This site poses a problem of mixed chemistry. Its strands carry greasy and aromatic side chains interspersed with charged ones, and loops and a helix lie alongside. A binder has to cover the nonpolar parts without leaving the polar groups buried and unpaired. The target is subunit RPABC3 of DNA-directed RNA polymerases I, II and III, from Cuscuta sect. Cleistogrammica, and the binder is an 80-residue miniprotein. Every structure and ranking here is a computer prediction, not a measurement.

Target sequence: MSNIVFDETFKIVGIDVDGKIYDKVSRIDAKGEDGITDMVLDINSEIYPVFVNKLYRMVLSRTLDLGGSDNHPEGKTISLADKFEYIMHGLLYKVAEESSKVAVYISFGGLQLKLCSAPLNMSKFKLDQRLFLLLRKI

Starting binder: MSERFRLRPLSVQEFDDLDAFLAAVDEAIASLPANNTPIIRVLPGPRGRRYRLVIFETEDADPGRYRFYLDDPPLAERAQ

Co-folded model of the target and the binder:
Amino acid sequence: MSNIVFDETFKIVGIDVDGKIYDKVSRIDAKGEDGITDMVLDINSEIYPVFVNKLYRMVLSRTLDLGGSDNHPEGKTISLADKFEYIMHGLLYKVAEESSKVAVYISFGGLQLKLCSAPLNMSKFKLDQRLFLLLRKI
Amino acid sequence: MSERFRLRPLSVQEFDDLDAFLAAVDEAIASLPANNTPIIRVLPGPRGRRYRLVIFETEDADPGRYRFYLDDPPLAERAQ
Repeated sequence: MSNIVFDETFKIVGIDVDGKIYDKVSRIDAKGEDGITDMVLDINSEIYPVFVNKLYRMVLSRTLDLGGSDNHPEGKTISLADKFEYIMHGLLYKVAEESSKVAVYISFGGLQLKLCSAPLNMSKFKLDQRLFLLLRKI
Repeated sequence: MSERFRLRPLSVQEFDDLDAFLAAVDEAIASLPANNTPIIRVLPGPRGRRYRLVIFETEDADPGRYRFYLDDPPLAERAQ
């Protein structure tokens, strides 16, 4: 039914905590409001700055379509792109078990995501899957 | 020799029309290496209908290096 593979609200808890600055890139550490999800994400902070202690919705989806495709009488395209502020496209290249959780690793042209959560939350991820990451401030 | 991971902008395109924007996104995905050039769009929020497609290129496009940001020391440290 849904092309959405993961959908959670995150609180930014750290930015560039390793102390190394890459040109135009920030590495963010975030914790899910669900109390179990951890995220490490590289973003282009030159065009999309984020701030510690602020909340962001992060969605991973196979497509930008909302699933109500071209059956509209008006012929209007409906897209997740209208609901979000920052979008990247990438490839899931690693799935790993970490203690009682599952971690997935996605590369967006070299910008990395590590997402770690309970197995039930991670069941829709598959190795070699292409995904859009969508991010907006709450 | 020290190497830096850098994002180099290749193009910036702006659209008022969502369909034109989505077509440009599809074309970029089809024409660009998935591991080397992220596709980044920024919206100013629900009132902003203008879409911005920014294509970046990483200068070190070795596919085997994309894991170094999560499991290994920063690139500057490895580039000694």

Each mutant is built from the running best and compared with it.

Problem: What does Y69E, in a binder loop, do to the starting design?

Solution: It ranks better and becomes the running best. Tyr69 rested against target Gln112, whereas Glu69 has no lasting partner. The binder repositions, and its Tyr66 settles on target Gly110. The benefit may come from that shift, since the glutamate forms no salt bridge.

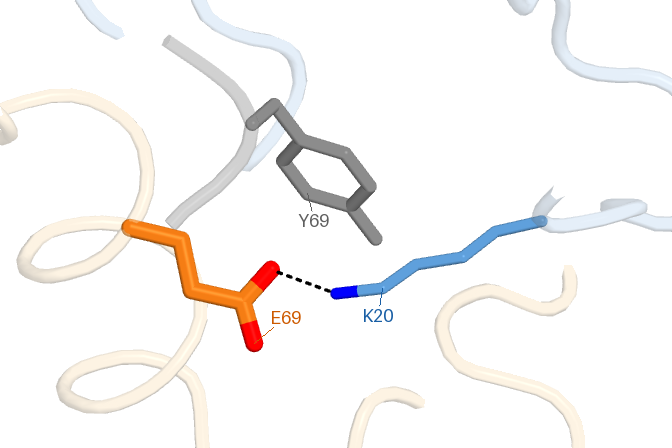
Y69E near target Lys20, with the old side chain gray, the new one orange and target residues blue. These views use one predicted model apiece and draw its polar contacts as dashes; the text goes by what most predictions agree on, which may be fewer bonds.

Problem: How does V25Y+I40Y+R41L+Y51F fare across the binder's first helix and two strands?

Solution: It ranks far worse, and no reliable complex emerges. Before the change, Val25 touched target Phe132, Ile40 paired backbones with target Ile87, and Arg41 hydrogen-bonded to the backbone of target Ile47 and Glu85. Tyr51 bonded to target Asp82, which phenylalanine has no hydroxyl to do. Any of these changes could be responsible.

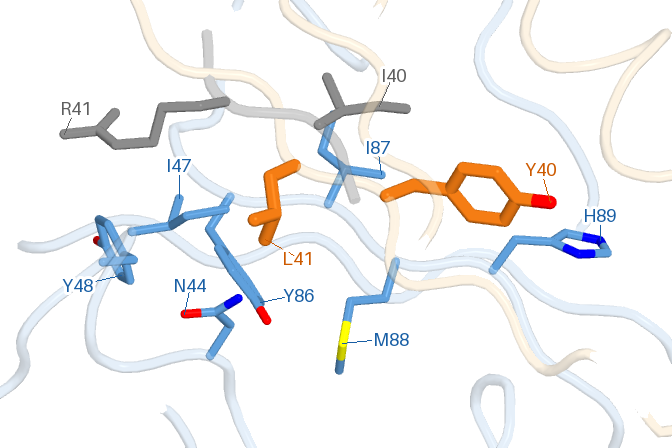
R41L and I40Y overlaid on the earlier pose, near target Ile47, Tyr48 and Ile87.

Problem: What if L70V shortens a binder loop side chain?

Solution: The mutant ranks worse. Leu70 leaned on target Tyr105, and valine keeps no regular contact. As the binder moves, its Ile39 and Ile40 also lose their packing on target Tyr86, Ile87 and Met88, so the cost may arise away from the mutation.

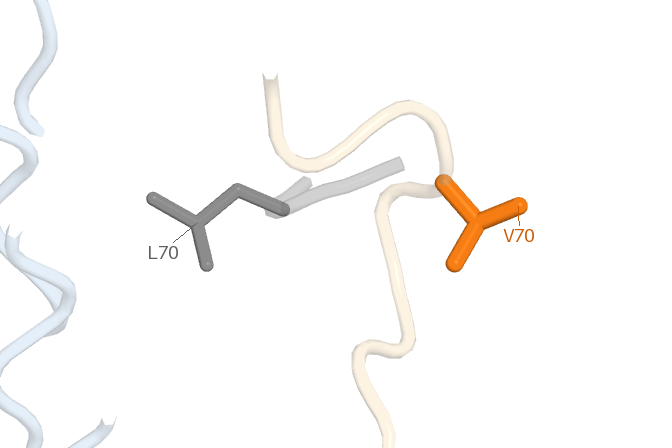
L70V, with no target residue near enough to draw.

Problem: Where does V25I+R67K+E69R+L75A, one helix and three loop mutations, land?

Solution: It comes out worse. Ile25 keeps target Phe132 and adds Leu64, while Arg69 only grazes target Arg27, a like charge. Positions 67 and 75 stay unengaged. The shifted binder gains packing through Phe68, but its Arg41 lets go of target Tyr48 and the Glu85 backbone, which may outweigh the gains.

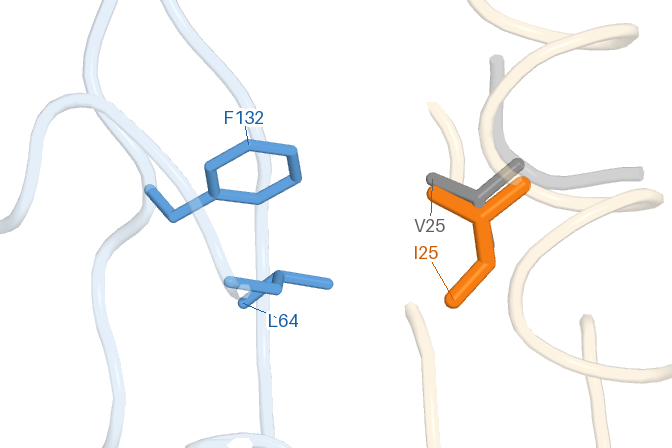
V25I beside target Leu64 and Phe132.

Problem: What comes of three binder loop mutations, F5L+D62P+A76F?

Solution: This one ranks better, and all three are carried forward. Position 5 stays hydrophobic, trading target Tyr22 for Val25, while binder Tyr66 leaves target Gly110. Positions 62 and 76 make no sustained contact before or after. Proline might stiffen its loop, but no single mutation can be credited.

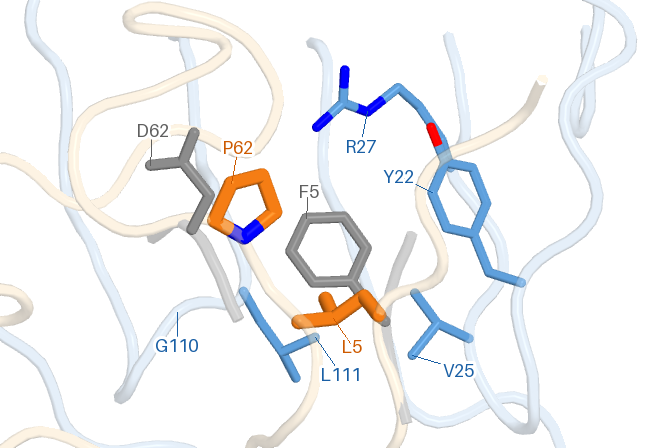
F5L and D62P, with target Tyr22, Val25 and Arg27.

Problem: What does L70V do on this background?

Solution: The ranking is about the same, and the running best stays. Leu70, by now against target Arg27, again gives way to a valine with no firm contact. This time the shifted binder gains a salt bridge from Glu3 to target Lys20 and packs Phe68 on target Gly109, perhaps compensating. A mutation's effect can depend on the sequence around it.

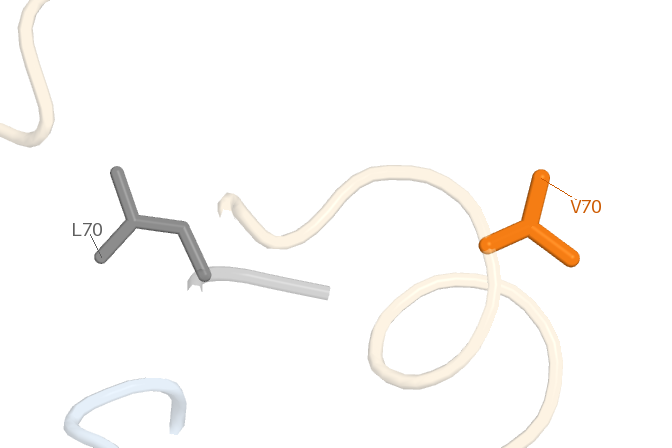
L70V, again without a target residue close enough to show.

Problem: How do the smaller side chains of L5V+I40T+Y51L+Y66I perform in the binder's loops and strands?

Solution: They rank far worse, leaving no trustworthy pose. Leu5 had touched target Val25, and Tyr66 only brushed target Lys20. The likelier culprits are Thr40, which puts a polar group where isoleucine covered target Ile87, and Leu51, whose side chain cannot hydrogen-bond to target Asp82.

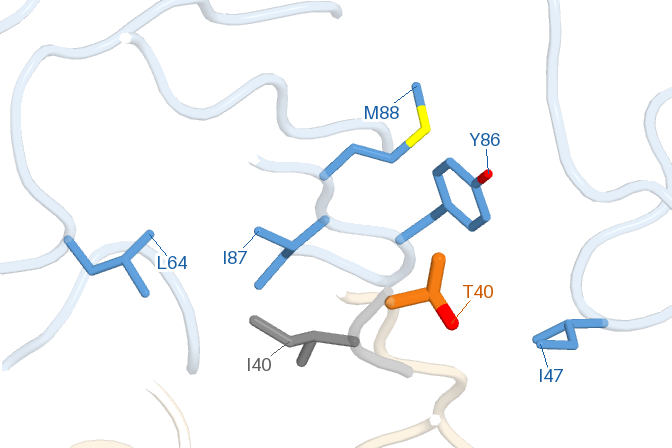
I40T near target Tyr86, Ile87 and Met88.

Problem: What happens with S31A+R41L+E69Y+L70V, spread over helix, strand and loop?

Solution: The result is far worse. Arg41 had bonded to the backbone of target Ile47 and Glu85 and lain against Ile47 and Tyr48. Leu41 instead pairs with target Ile87, suggesting that the strand has slipped. Binder Ile39 loses target Tyr86 and Met88, position 70 loses target Arg27, and positions 31 and 69 stay free.

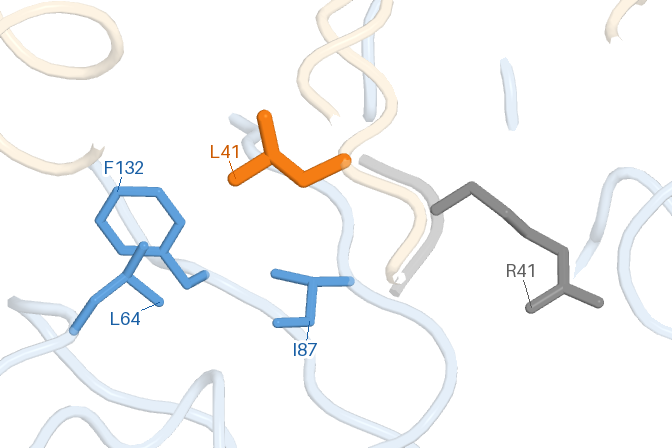
R41L with target Leu64, Ile87 and Phe132.

Problem: What does I29S, a small polar residue in the binder's first helix, do?

Solution: It ranks far worse. Ile29 lay against target His89 and Phe132. Ser29 keeps His89 and gains hydrogen bonds to it and, through the backbone, to target Arg130, but loses Phe132. The binder shifts, and its Phe56 leaves target Asn44. Hydrogen bonds apparently cannot replace nonpolar bulk on this aromatic patch.

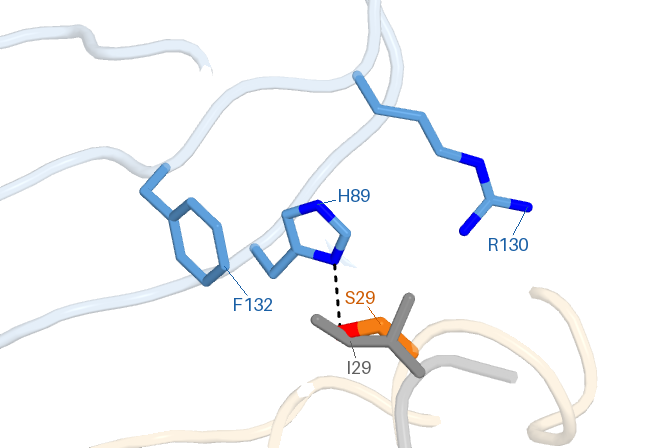
I29S beside target His89, Arg130 and Phe132.

Problem: And E69V, a hydrophobic residue in the binder loop?

Solution: It ranks worse. Val69 packs on target Tyr93 where glutamate had no fixed partner, but the pose changes and binder Val54 comes off target Ile47. Together with Y69E, this suggests that an unengaged acid suits this position better than a residue that packs.

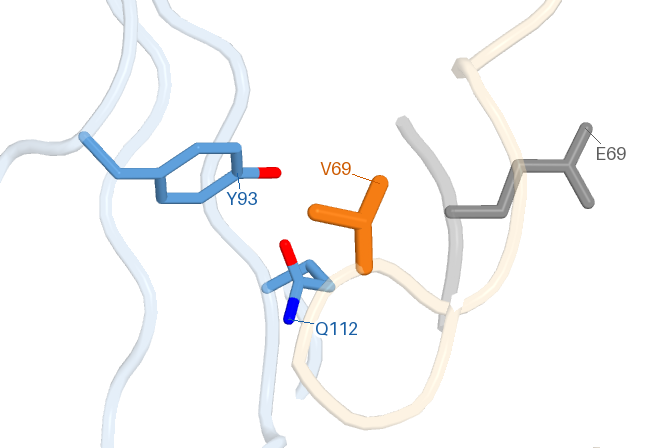
E69V near target Tyr93 and Gln112.

Problem: How does L5N+A34V+R41Y+R49L, in binder loops and strands, compare?

Solution: It falls to a far worse rank. Asn5 moves from target Val25 to Tyr22, Val34 reaches target Leu91 and Arg130, and Tyr41 bonds to target Asn44 and Tyr86. Like Leu41, however, Tyr41 pairs with target Ile87, and binder Val42 loses its pairing with target Glu85. Leu49 drops arginine's bond to the target Asp82 backbone. A slipped strand again seems plausible.

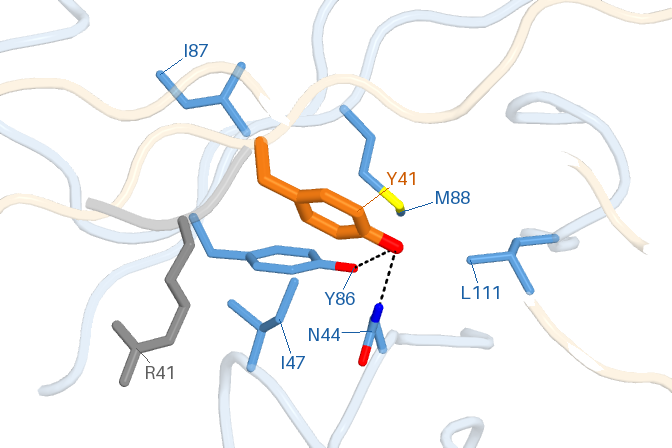
R41Y among target Asn44, Tyr86 and Ile87.

Problem: What is the effect of R4F+L18N+Y66R, in two binder loops and the first helix?

Solution: This mutant ranks far worse. Positions 4 and 66 have glancing contacts at most, before or after. Leu18 packed on target Thr77 and Ser79, and Asn18 keeps Thr77 while hydrogen-bonding to Ser79. Binder Arg50 gains a salt bridge to target Asp82, but the shift breaks packing on target Ile47, Leu64 and Met88, probably the greater loss.

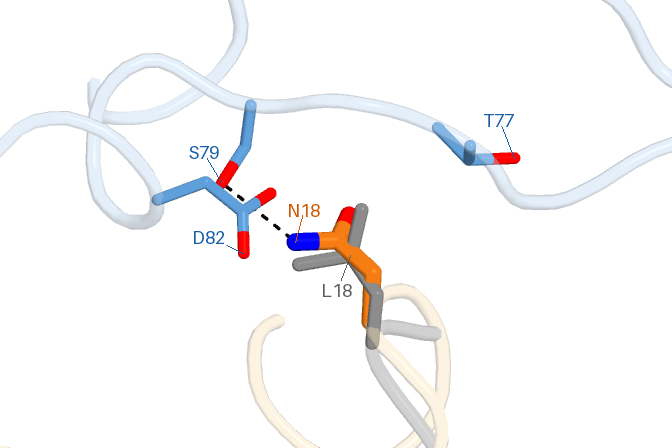
L18N beside target Thr77, Ser79 and Asp82.

Problem: Where does V25L+Y51H+E69Y+P73R, in helix, strand and loop, rank?

Solution: It ranks far worse, with no dependable placement on the target. Glu69 and Pro73 had no regular partners, while Val25 touched target Phe132 and Tyr51 bonded to target Asp82. Every mutant lacking a reliable pose has replaced Tyr51, which implicates it, although it is never changed alone.

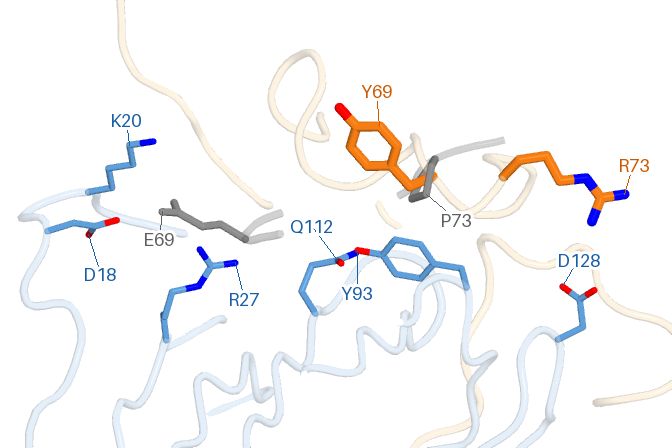
E69Y and P73R overlaid on the earlier pose, with target Lys20, Arg27 and Tyr93.

Problem: What follows from T37S+P38I+I55V+Y66L, mostly in the binder's strands?

Solution: It ranks better and takes over as the running best. Thr37 packed on target Phe108 and bonded to its backbone, while Ser37 bonds to the backbones of both Phe108 and Gly109. Pro38 only skimmed the target, but Ile38 pairs backbones with target His89. Isoleucine has the backbone NH that proline lacks, so longer strand pairing is a reasonable explanation, though not an isolated one. Val55 stays free, and Leu66 just brushes target Tyr22.

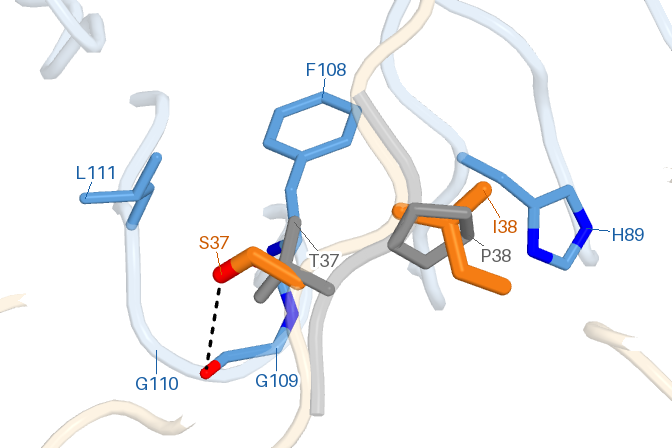
T37S and P38I with target His89, Phe108 and Gly109.

Problem: What does R4Y+V42R+F76Y+R78L, one strand and three loop mutations, bring?

Solution: It brings a far worse ranking. Tyr4 picks up target Tyr22, and positions 76 and 78 remain unengaged. Arg42 keeps valine's backbone pairing with target Glu85 but gives up packing on it, reaching to target Asp82 and the Phe84 backbone. The long side chain may displace the binder, which loses contacts with target Leu64, Ile78 and Phe108 while gaining others on Ile47 and His89.

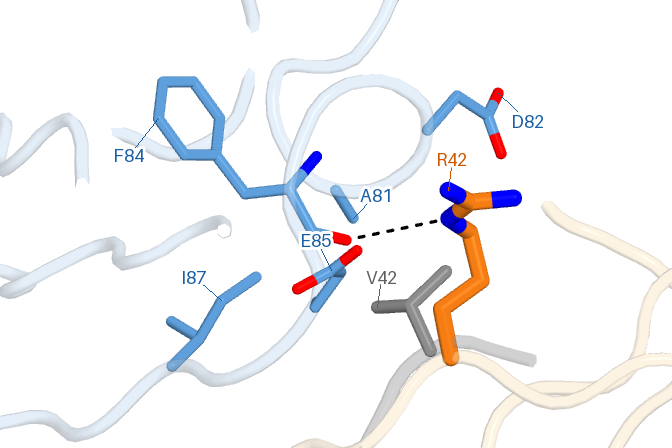
V42R near target Asp82, Phe84 and Glu85.

Problem: How do the larger side chains of N36Q+F56W+P74R fare in the binder's strands and loop?

Solution: They rank worse. Position 36 still only grazes target Gly109, and position 74 stays free. Trp56 keeps target Ile47 and adds Lys24, but binder Val54 loses Ile47, and binder Ile38 merely packs on target His89 instead of pairing with it. The larger ring may crowd its neighbours.

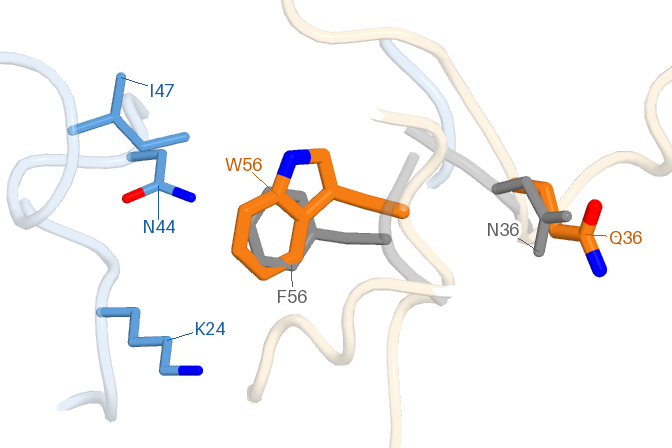
F56W and N36Q, with target Lys24, Asn44 and Ile47.

The best design overall carries F5L+T37S+P38I+I55V+D62P+Y66L+Y69E+A76F. It ranks far better than the start, and its interface is predicted with confidence.

Final binder: MSERLRLRPLSVQEFDDLDAFLAAVDEAIASLPANNSIIIRVLPGPRGRRYRLVVFETEDAPPGRLRFELDDPPLFERAQ

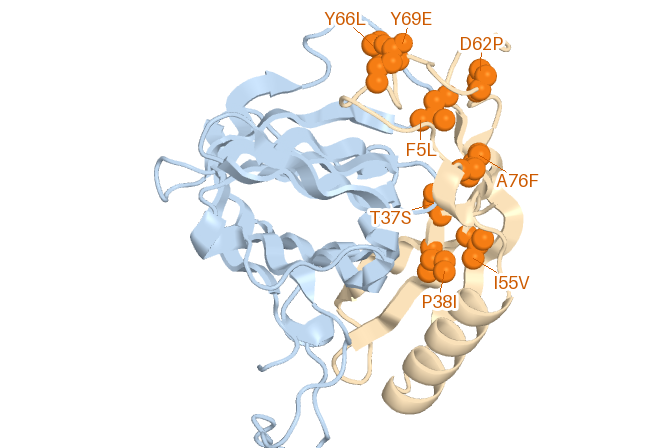
The final complex, target pale blue and binder pale orange, with side chains changed from the start as orange spheres.

The predictions favor a binder that lays a strand along the target's own, pairing Ile38, Ile40 and Val42 with target His89, Ile87 and Glu85. That calls for a free backbone NH at 38 and branched hydrophobic side chains along the strand, including Ile39 against target Tyr86 and Met88. Polar groups hold the edges: binder Ser37, Arg41 and Arg49 bond to target backbone, and Tyr51 to target Asp82.

Around the strand, the modelled interface wants nonpolar bulk. The clearest case is binder Ile29 on target His89 and Phe132, supported by Val25 on target Phe132, Phe21 and Leu22 on target Leu64, and Val54 and Phe56 on target Ile47. In the binder loop, glutamate is favored at 69, and valine offers no advantage over leucine at 70.

The predictions argue against serine at 29 and valine at 69. On the less direct evidence of combined mutations, they also discourage replacing Arg41 or Tyr51, or enlarging 40, 42 or 56. New contacts tend not to help when they come at the cost of the strand pairing or the packing around it.